Engineer: The target is a 14-3-3 domain-containing protein from Euteleostomi: MDKSELVQKAKLAEQAERYDDMAAAMKAVTEGDVELSNEERNLLSVAYKNVVGARRSSWRVVSTTTRNCGFMDLSVLQNLTTNIL

The starting binder is: SPELVREIEEVIEEIENLVYEIVRIDPKRYRIYELLAAIEDYAERIDEDDEELQAKFLSYLRRVRRRLRKILKEVLQ

Here is the predicted structure of the unmutated complex.
């Protein structure tokens, strides 16, 4: 999918309030391009700020089953930190 | 431990503010938001009664905060 189609996909996802989809589209734009336009930078920022904000409401309630099955070990979190920072 | 939980929440808030500022200045670092989301998910799932794990997590958070402060200083230059 070329950059133009990814940006349009991100805009449609924003309108649908599907911020996970929006973030995925803008991640793909960033990975394929060294420089981002001001519009692309704004779309990226909006997408990720909403992903972080929505997490509190959707993911806040954690069942014991979810904790046992999907709980991230601290060492995995530390490895992620090394890869990102 | 209520005290450790409070300290964890305070450091996470500082981390959130640092992440927002860093990515505002340098959007190519957007993946730091992915780290923030993982940190918040971990914090919501950690056992309030597991003080040993809480202390290890707080130590980790303080290291992340220190690294983010360094990054912010670098992007401001």
């Amino acid at each position: 999918m070329d950059k133009s189609e990814l940006v349009q996909k991100a805009k449609l996802a924003e309108q649908a309030e599907r911020y996970d989809d929006m973030a995925a589209a803008m991640k793909a734009v960033t990975e394929g391009d060294v420089e981002l336009s001001n519009e692309e930078r704004n779309l990226l920022s909006v997408a990720y700020k909403n992903v972080v904000g929505a997490r509190r409401s959707s993911w806040r309630v954690v069942s014991t089953t979810t904790r046992n099955c999907g709980f991230m070990d601290l060492s995995v979190l530390q490895n992620l930190t090394t890869n990102i920072l | 431990s209520p005290e450790l939980v409070r300290e964890i929440e305070e450091v996470i808030e500082e981390i959130e503010n640092l992440v927002y500022e860093i990515v505002r200045i340098d959007p190519k670092r957007y993946r730091i938001y992915e780290l923030l989301a993982a940190i918040e998910d971990y914090a919501e799932r950690i056992d309030e009664d597991d003080e040993e794990l809480q202390a290890k997590f707080l130590s980790y958070l303080r290291r992340v905060r220190r690294r983010l402060r360094k990054i912010l200083k670098e992007v401001l230059q």

Analyst: None of these binders has been made or tested; structures and binding effects alike are predictions.

Engineer: What consequence do the binder substitutions L36->N + Y60->F + R67->Y + L68->K have?

Analyst: Predicted binding weakens, so the start remains the incumbent. In helix 3, Y60 lay against target L74, L77, Q78 and T81, while R67 and L68 met target L85. This candidate cannot be placed reliably, leaving the cause unclear.

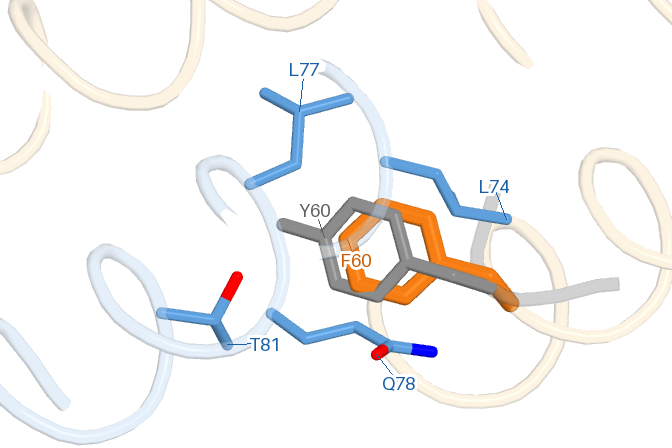
Y60->F beside target L74, L77, Q78 and T81, with the old side chain gray, the new orange and target residues blue. In every panel, a dashed line is a polar contact in that particular model; some don't hold up in repeat predictions, and the text doesn't count them.

Engineer: Is binding lower or higher after E16->K + Y20->M + I46->M + F57->D?

Analyst: Essentially the same, by prediction. Helix 1 loses E16's salt bridge to target R56 and Y20's contact with target K49; positions 46 and 57 were marginal already. New helix 2 contacts, including E34 pairing with target R55, may compensate.

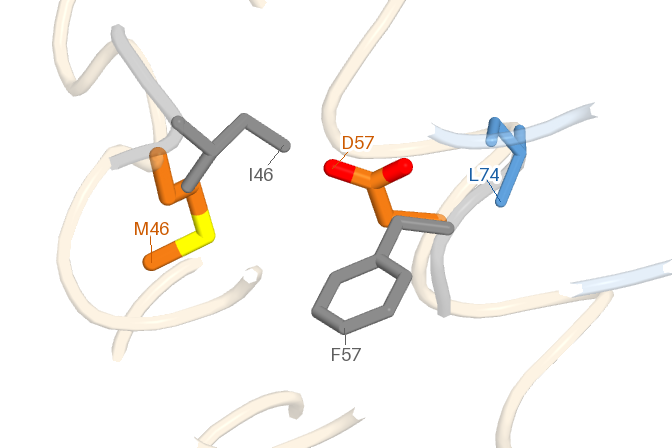
F57->D and I46->M with target L74, the old binder overlaid on the new pose.

Engineer: Evaluate L36->N alone: better, worse or equivalent?

Analyst: Equivalent in the model. This helix 2 leucine had no stable partner; asparagine meets target V52 without evident benefit.

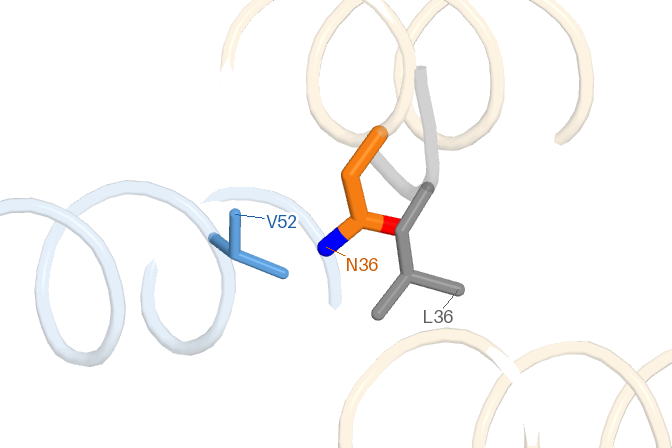
L36->N with target V52.

Engineer: Would Y60->F alone compromise the hold?

Analyst: Unlikely; the predicted hold stays the same. The ring keeps all four target neighbors, so the lost hydrogen bond to target T81 seems dispensable. That leaves R67->Y, L68->K or a combined effect to explain the first candidate.

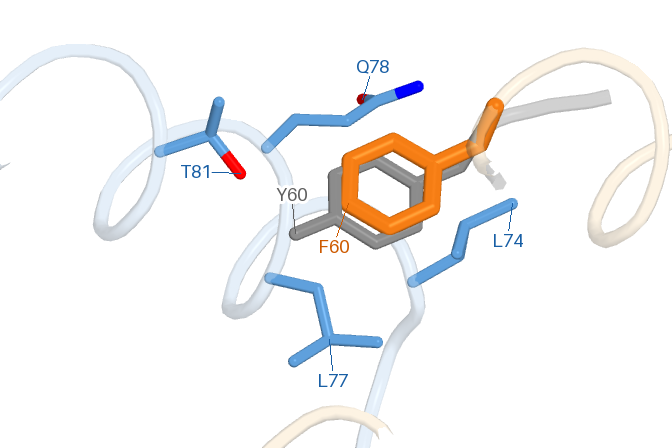
Y60->F against target L74, L77, Q78 and T81.

Engineer: Does Y30->L + R45->V favor or disfavor binding?

Analyst: Neither, as modelled. Y30, early in helix 2, touched target K27, T30, L44 and Y48; leucine keeps only Y48. At the helix's far end, valine trades arginine's contacts with target G70 and F71 for target W59, possibly offsetting that loss.

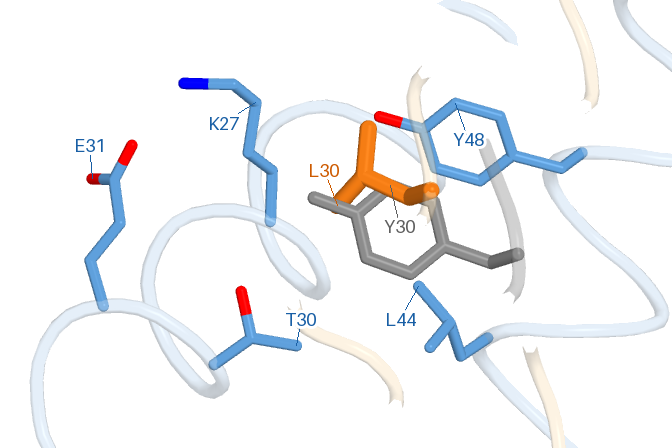
Y30->L among target K27, T30, E31, L44 and Y48.

Engineer: Explain what I25->Y + F57->I does.

Analyst: It leaves computed binding unchanged. Before and after, position 25 only grazes target R41, and position 57 target L74 and L77. Such peripheral sites appear tolerant.

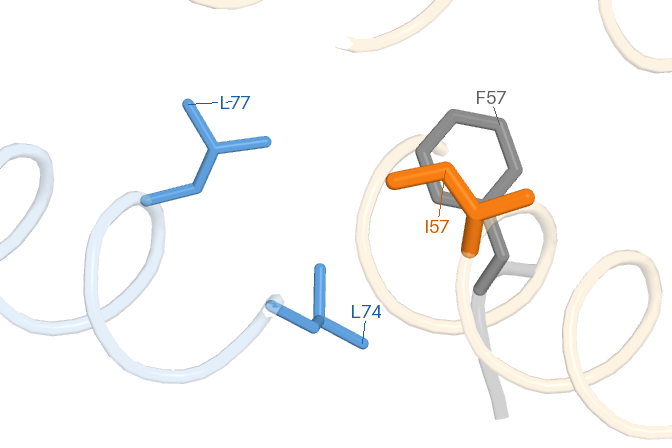
F57->I near target L74 and L77.

Engineer: What follows from I32->V + A37->S?

Analyst: No predicted change. In helix 2, the shorter valine loosens contact with target I84 and L85, apparently harmlessly. Serine, like alanine, scarcely reaches target R55.

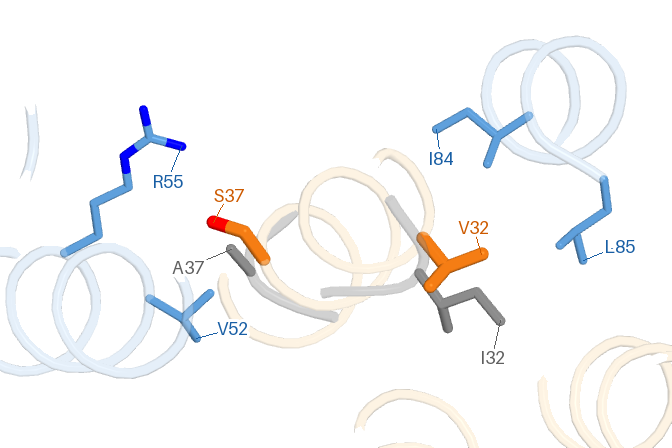
I32->V and A37->S with target V52, R55, I84 and L85.

Engineer: Is binding lower or higher with E16->A + I71->S?

Analyst: Predicted binding is about level. The salt bridge to target R56 goes, as does I71's contact with target L85, though binder R67 gains a hydrogen bond to that leucine's backbone. Neither lost contact looks essential.

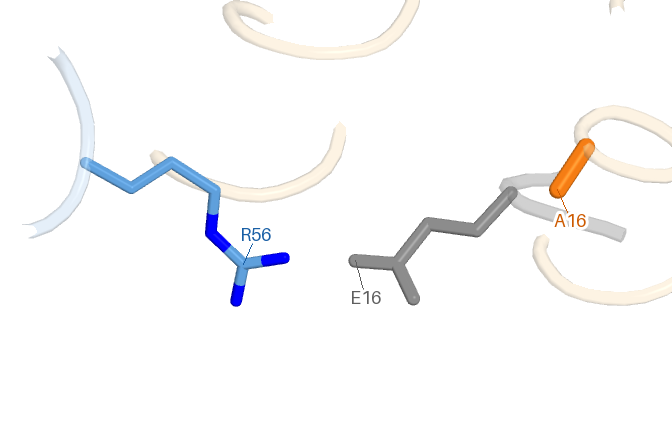
E16->A with target R56.

Engineer: How does E16->Q + Y30->S compare?

Analyst: It is computed to be equivalent, so the start is still the incumbent. Glutamine drops the salt bridge, and serine gives up most of the ring's packing. The binder shifts, pairing E34 with target R55 but bringing its R45 near the like-charged target R56.

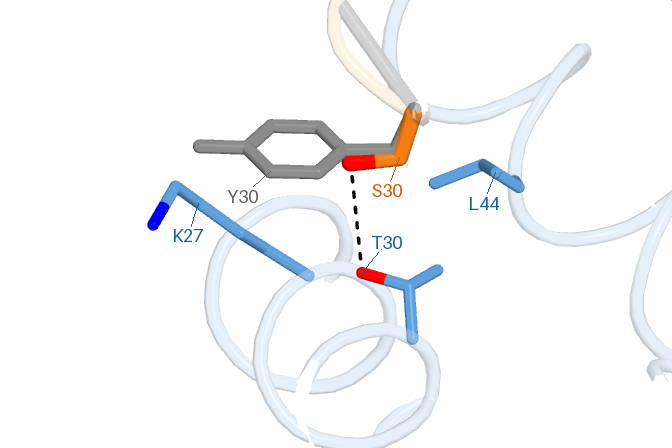
Y30->S with target K27, T30 and L44, the old binder overlaid on the new pose.

Engineer: Would A37->I + E44->S compromise the hold?

Analyst: Unlikely; the predicted hold tightens, making this the incumbent. In helix 2, isoleucine reaches target Y48, V51 and R55, where alanine only brushed R55. Serine settles against target W59, which glutamate hardly met, and binder E9 and I12 join it. Better nonpolar coverage is a plausible reason, though neither substitution is isolated.

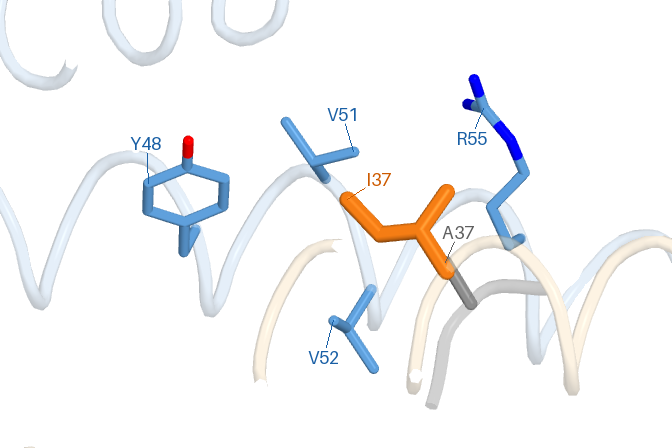
A37->I among target Y48, V51, V52 and R55.

Engineer: Does E40->Y favor or disfavor binding?

Analyst: It strongly favors predicted binding and is carried forward. Midway along helix 2, glutamate touched only target R56; tyrosine spans target V52, R55, R56 and W59. A broad ring probably suits this patch because it can cover valine, tryptophan and the arginines' flat faces together. Binder I8 also reaches target W59.

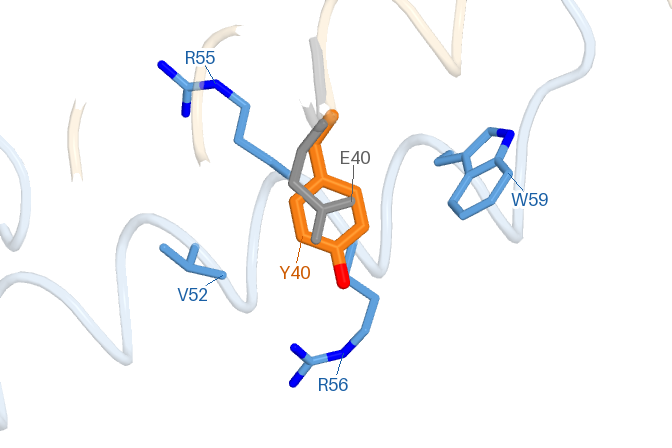
E40->Y among target V52, R55, R56 and W59.

Engineer: What does Y20->F + L36->D do?

Analyst: It impairs modelled binding and is dropped. Phenylalanine adds target Y48 and V52 to tyrosine's contact with target K49. However, L36 rests on target V52 in the incumbent, and aspartate nearly loses it, while binder Y30 and L35 shed contacts. A charge beside that nonpolar surface may be costly.

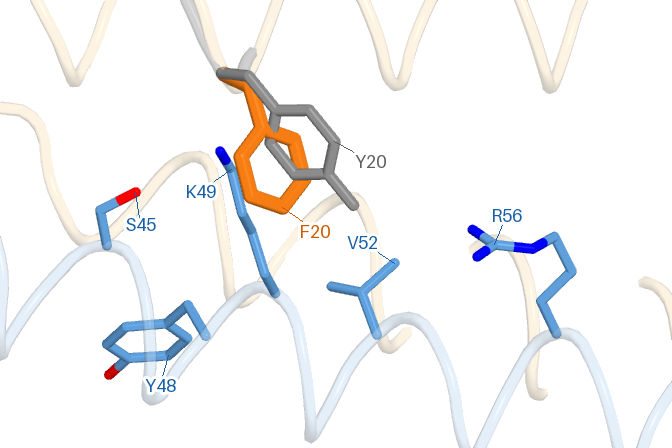
Y20->F with target S45, Y48, K49, V52 and R56.

Engineer: What is the consequence of I8->W + E16->I + Y42->F + S44->I?

Analyst: Binding is expected to weaken, so the incumbent stays. Positions 8 and 44 still meet target W59, and F42 keeps target M72, L74 and L77. Binder E13 replaces E16 in the salt bridge to target R56, but I16 and Y40 both lack the earlier contact with target V52. Extra bulk around W59 might displace Y40, though no single substitution can be blamed.

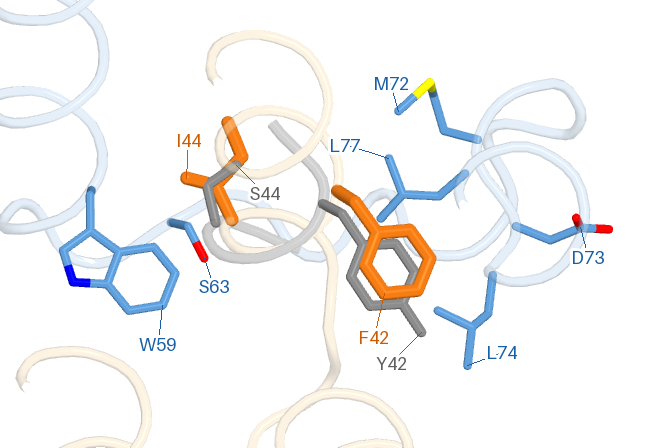
Y42->F and S44->I with target W59, S63, M72, D73, L74 and L77.

Engineer: Does binding rise or fall with E34->H + D50->G?

Analyst: Neither, by prediction, and the pair is left out. Histidine exchanges a salt bridge to target K27 for packing and a hydrogen bond with target Y48, which binder I37 stops touching. Loop position 50 stays uninvolved.

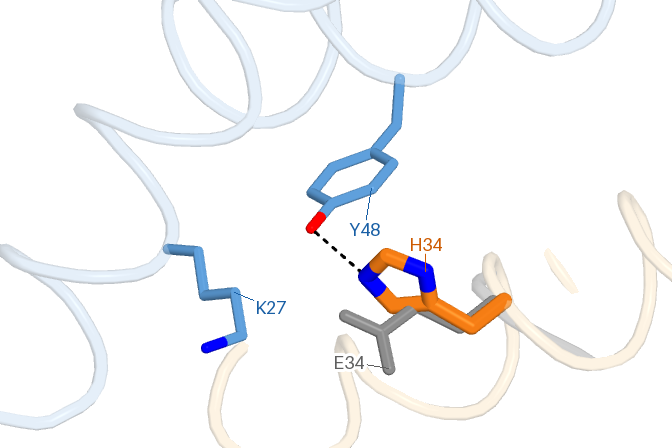
E34->H with target K27 and Y48.

Engineer: Evaluate Y20->L + D41->E.

Analyst: A worse binder in the model, and it is discarded. Leucine still touches target K49, and glutamate in helix 2 retains aspartate's salt bridge to target R55. The contacts do not explain the decline.

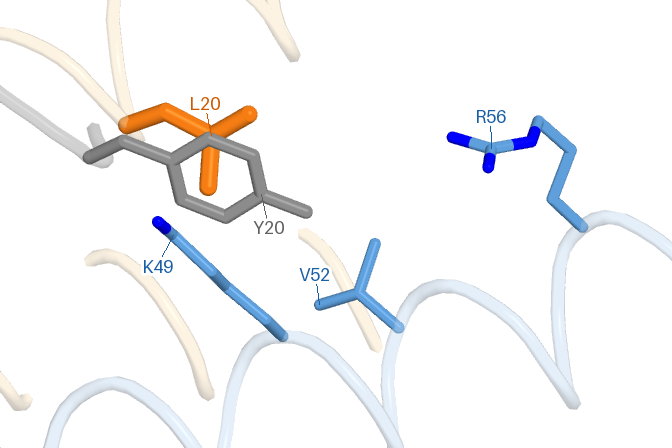
Y20->L with target K49, V52 and R56.

Engineer: Would Y20->F + R24->W compromise the hold?

Analyst: Unlikely; it is predicted to tighten, and this becomes the incumbent. F20 again spans target Y48, K49 and V52. Near the end of helix 1, tryptophan keeps arginine's backbone hydrogen bond to target R41 and adds packing against target R41, N42 and S45. It may help by covering more surface and removing a positive charge beside R41. Since Y20->F appears in both, L36->D looks the likelier cause of the earlier decline.

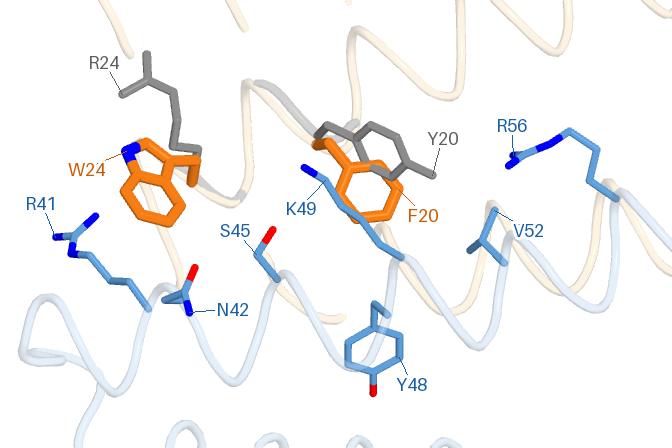
Y20->F and R24->W with target R41, N42, S45, Y48, K49, V52 and R56.

Engineer: Does Y33->A + R45->S + D47->S + E48->P favor or disfavor binding?

Analyst: It favors computed binding, and all four are kept. Alanine retains target Y48 but releases target L44, perhaps making room: binder Y30 regains both, and E34 hydrogen-bonds to target Y48. Binder S45 meets target G70 backbone to backbone, which needs no long side chain. Loop positions 47 and 48 contribute little contact before or after. Individual credit is uncertain.

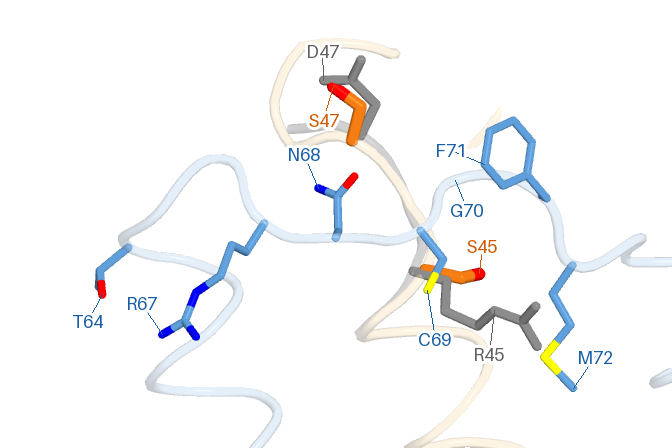
R45->S and D47->S beside target T64, R67, N68, C69, G70, F71 and M72.

Engineer: Which design is best overall?

Analyst: That last candidate, predicted to bind far better than the start, with a confidently modelled interface. It carries Y20->F + R24->W + Y33->A + A37->I + E40->Y + E44->S + R45->S + D47->S + E48->P: SPELVREIEEVIEEIENLVFEIVWIDPKRYRIAELLIAIYDYASSISPDDEELQAKFLSYLRRVRRRLRKILKEVLQ

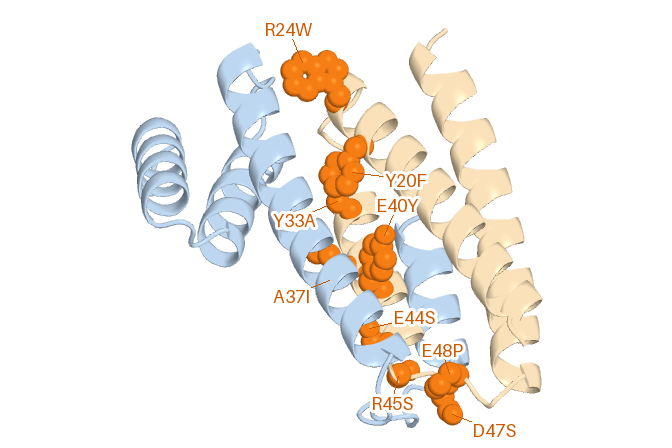
The final complex, target pale blue and binder pale orange, with side chains that differ from the start as orange spheres.

Engineer: What does this target want from a binder?

Analyst: The predictions favor broad nonpolar coverage of the target helix running from R41 to W59. The clearest preference is tyrosine at binder position 40, across target V52, R55, R56 and W59. Around it, they favor hydrophobic L36 and I37, aromatic F20 and W24, and small residues at 33, 44 and 45, though that evidence comes from combined substitutions.

Binder L35, I39, Y42 and Y60 supply hydrophobic side chains to a second patch, running from target M72 to L85, where Y60's hydroxyl seems optional. Acidic E16, E34 and D41 pair with target R56, K27 and R55 respectively, although the first two appear replaceable.

The predictions caution against aspartate at 36, added bulk at 8 and 44 together, Y20->L with D41->E, and R67->Y with L68->K, each seen only in candidates with several substitutions.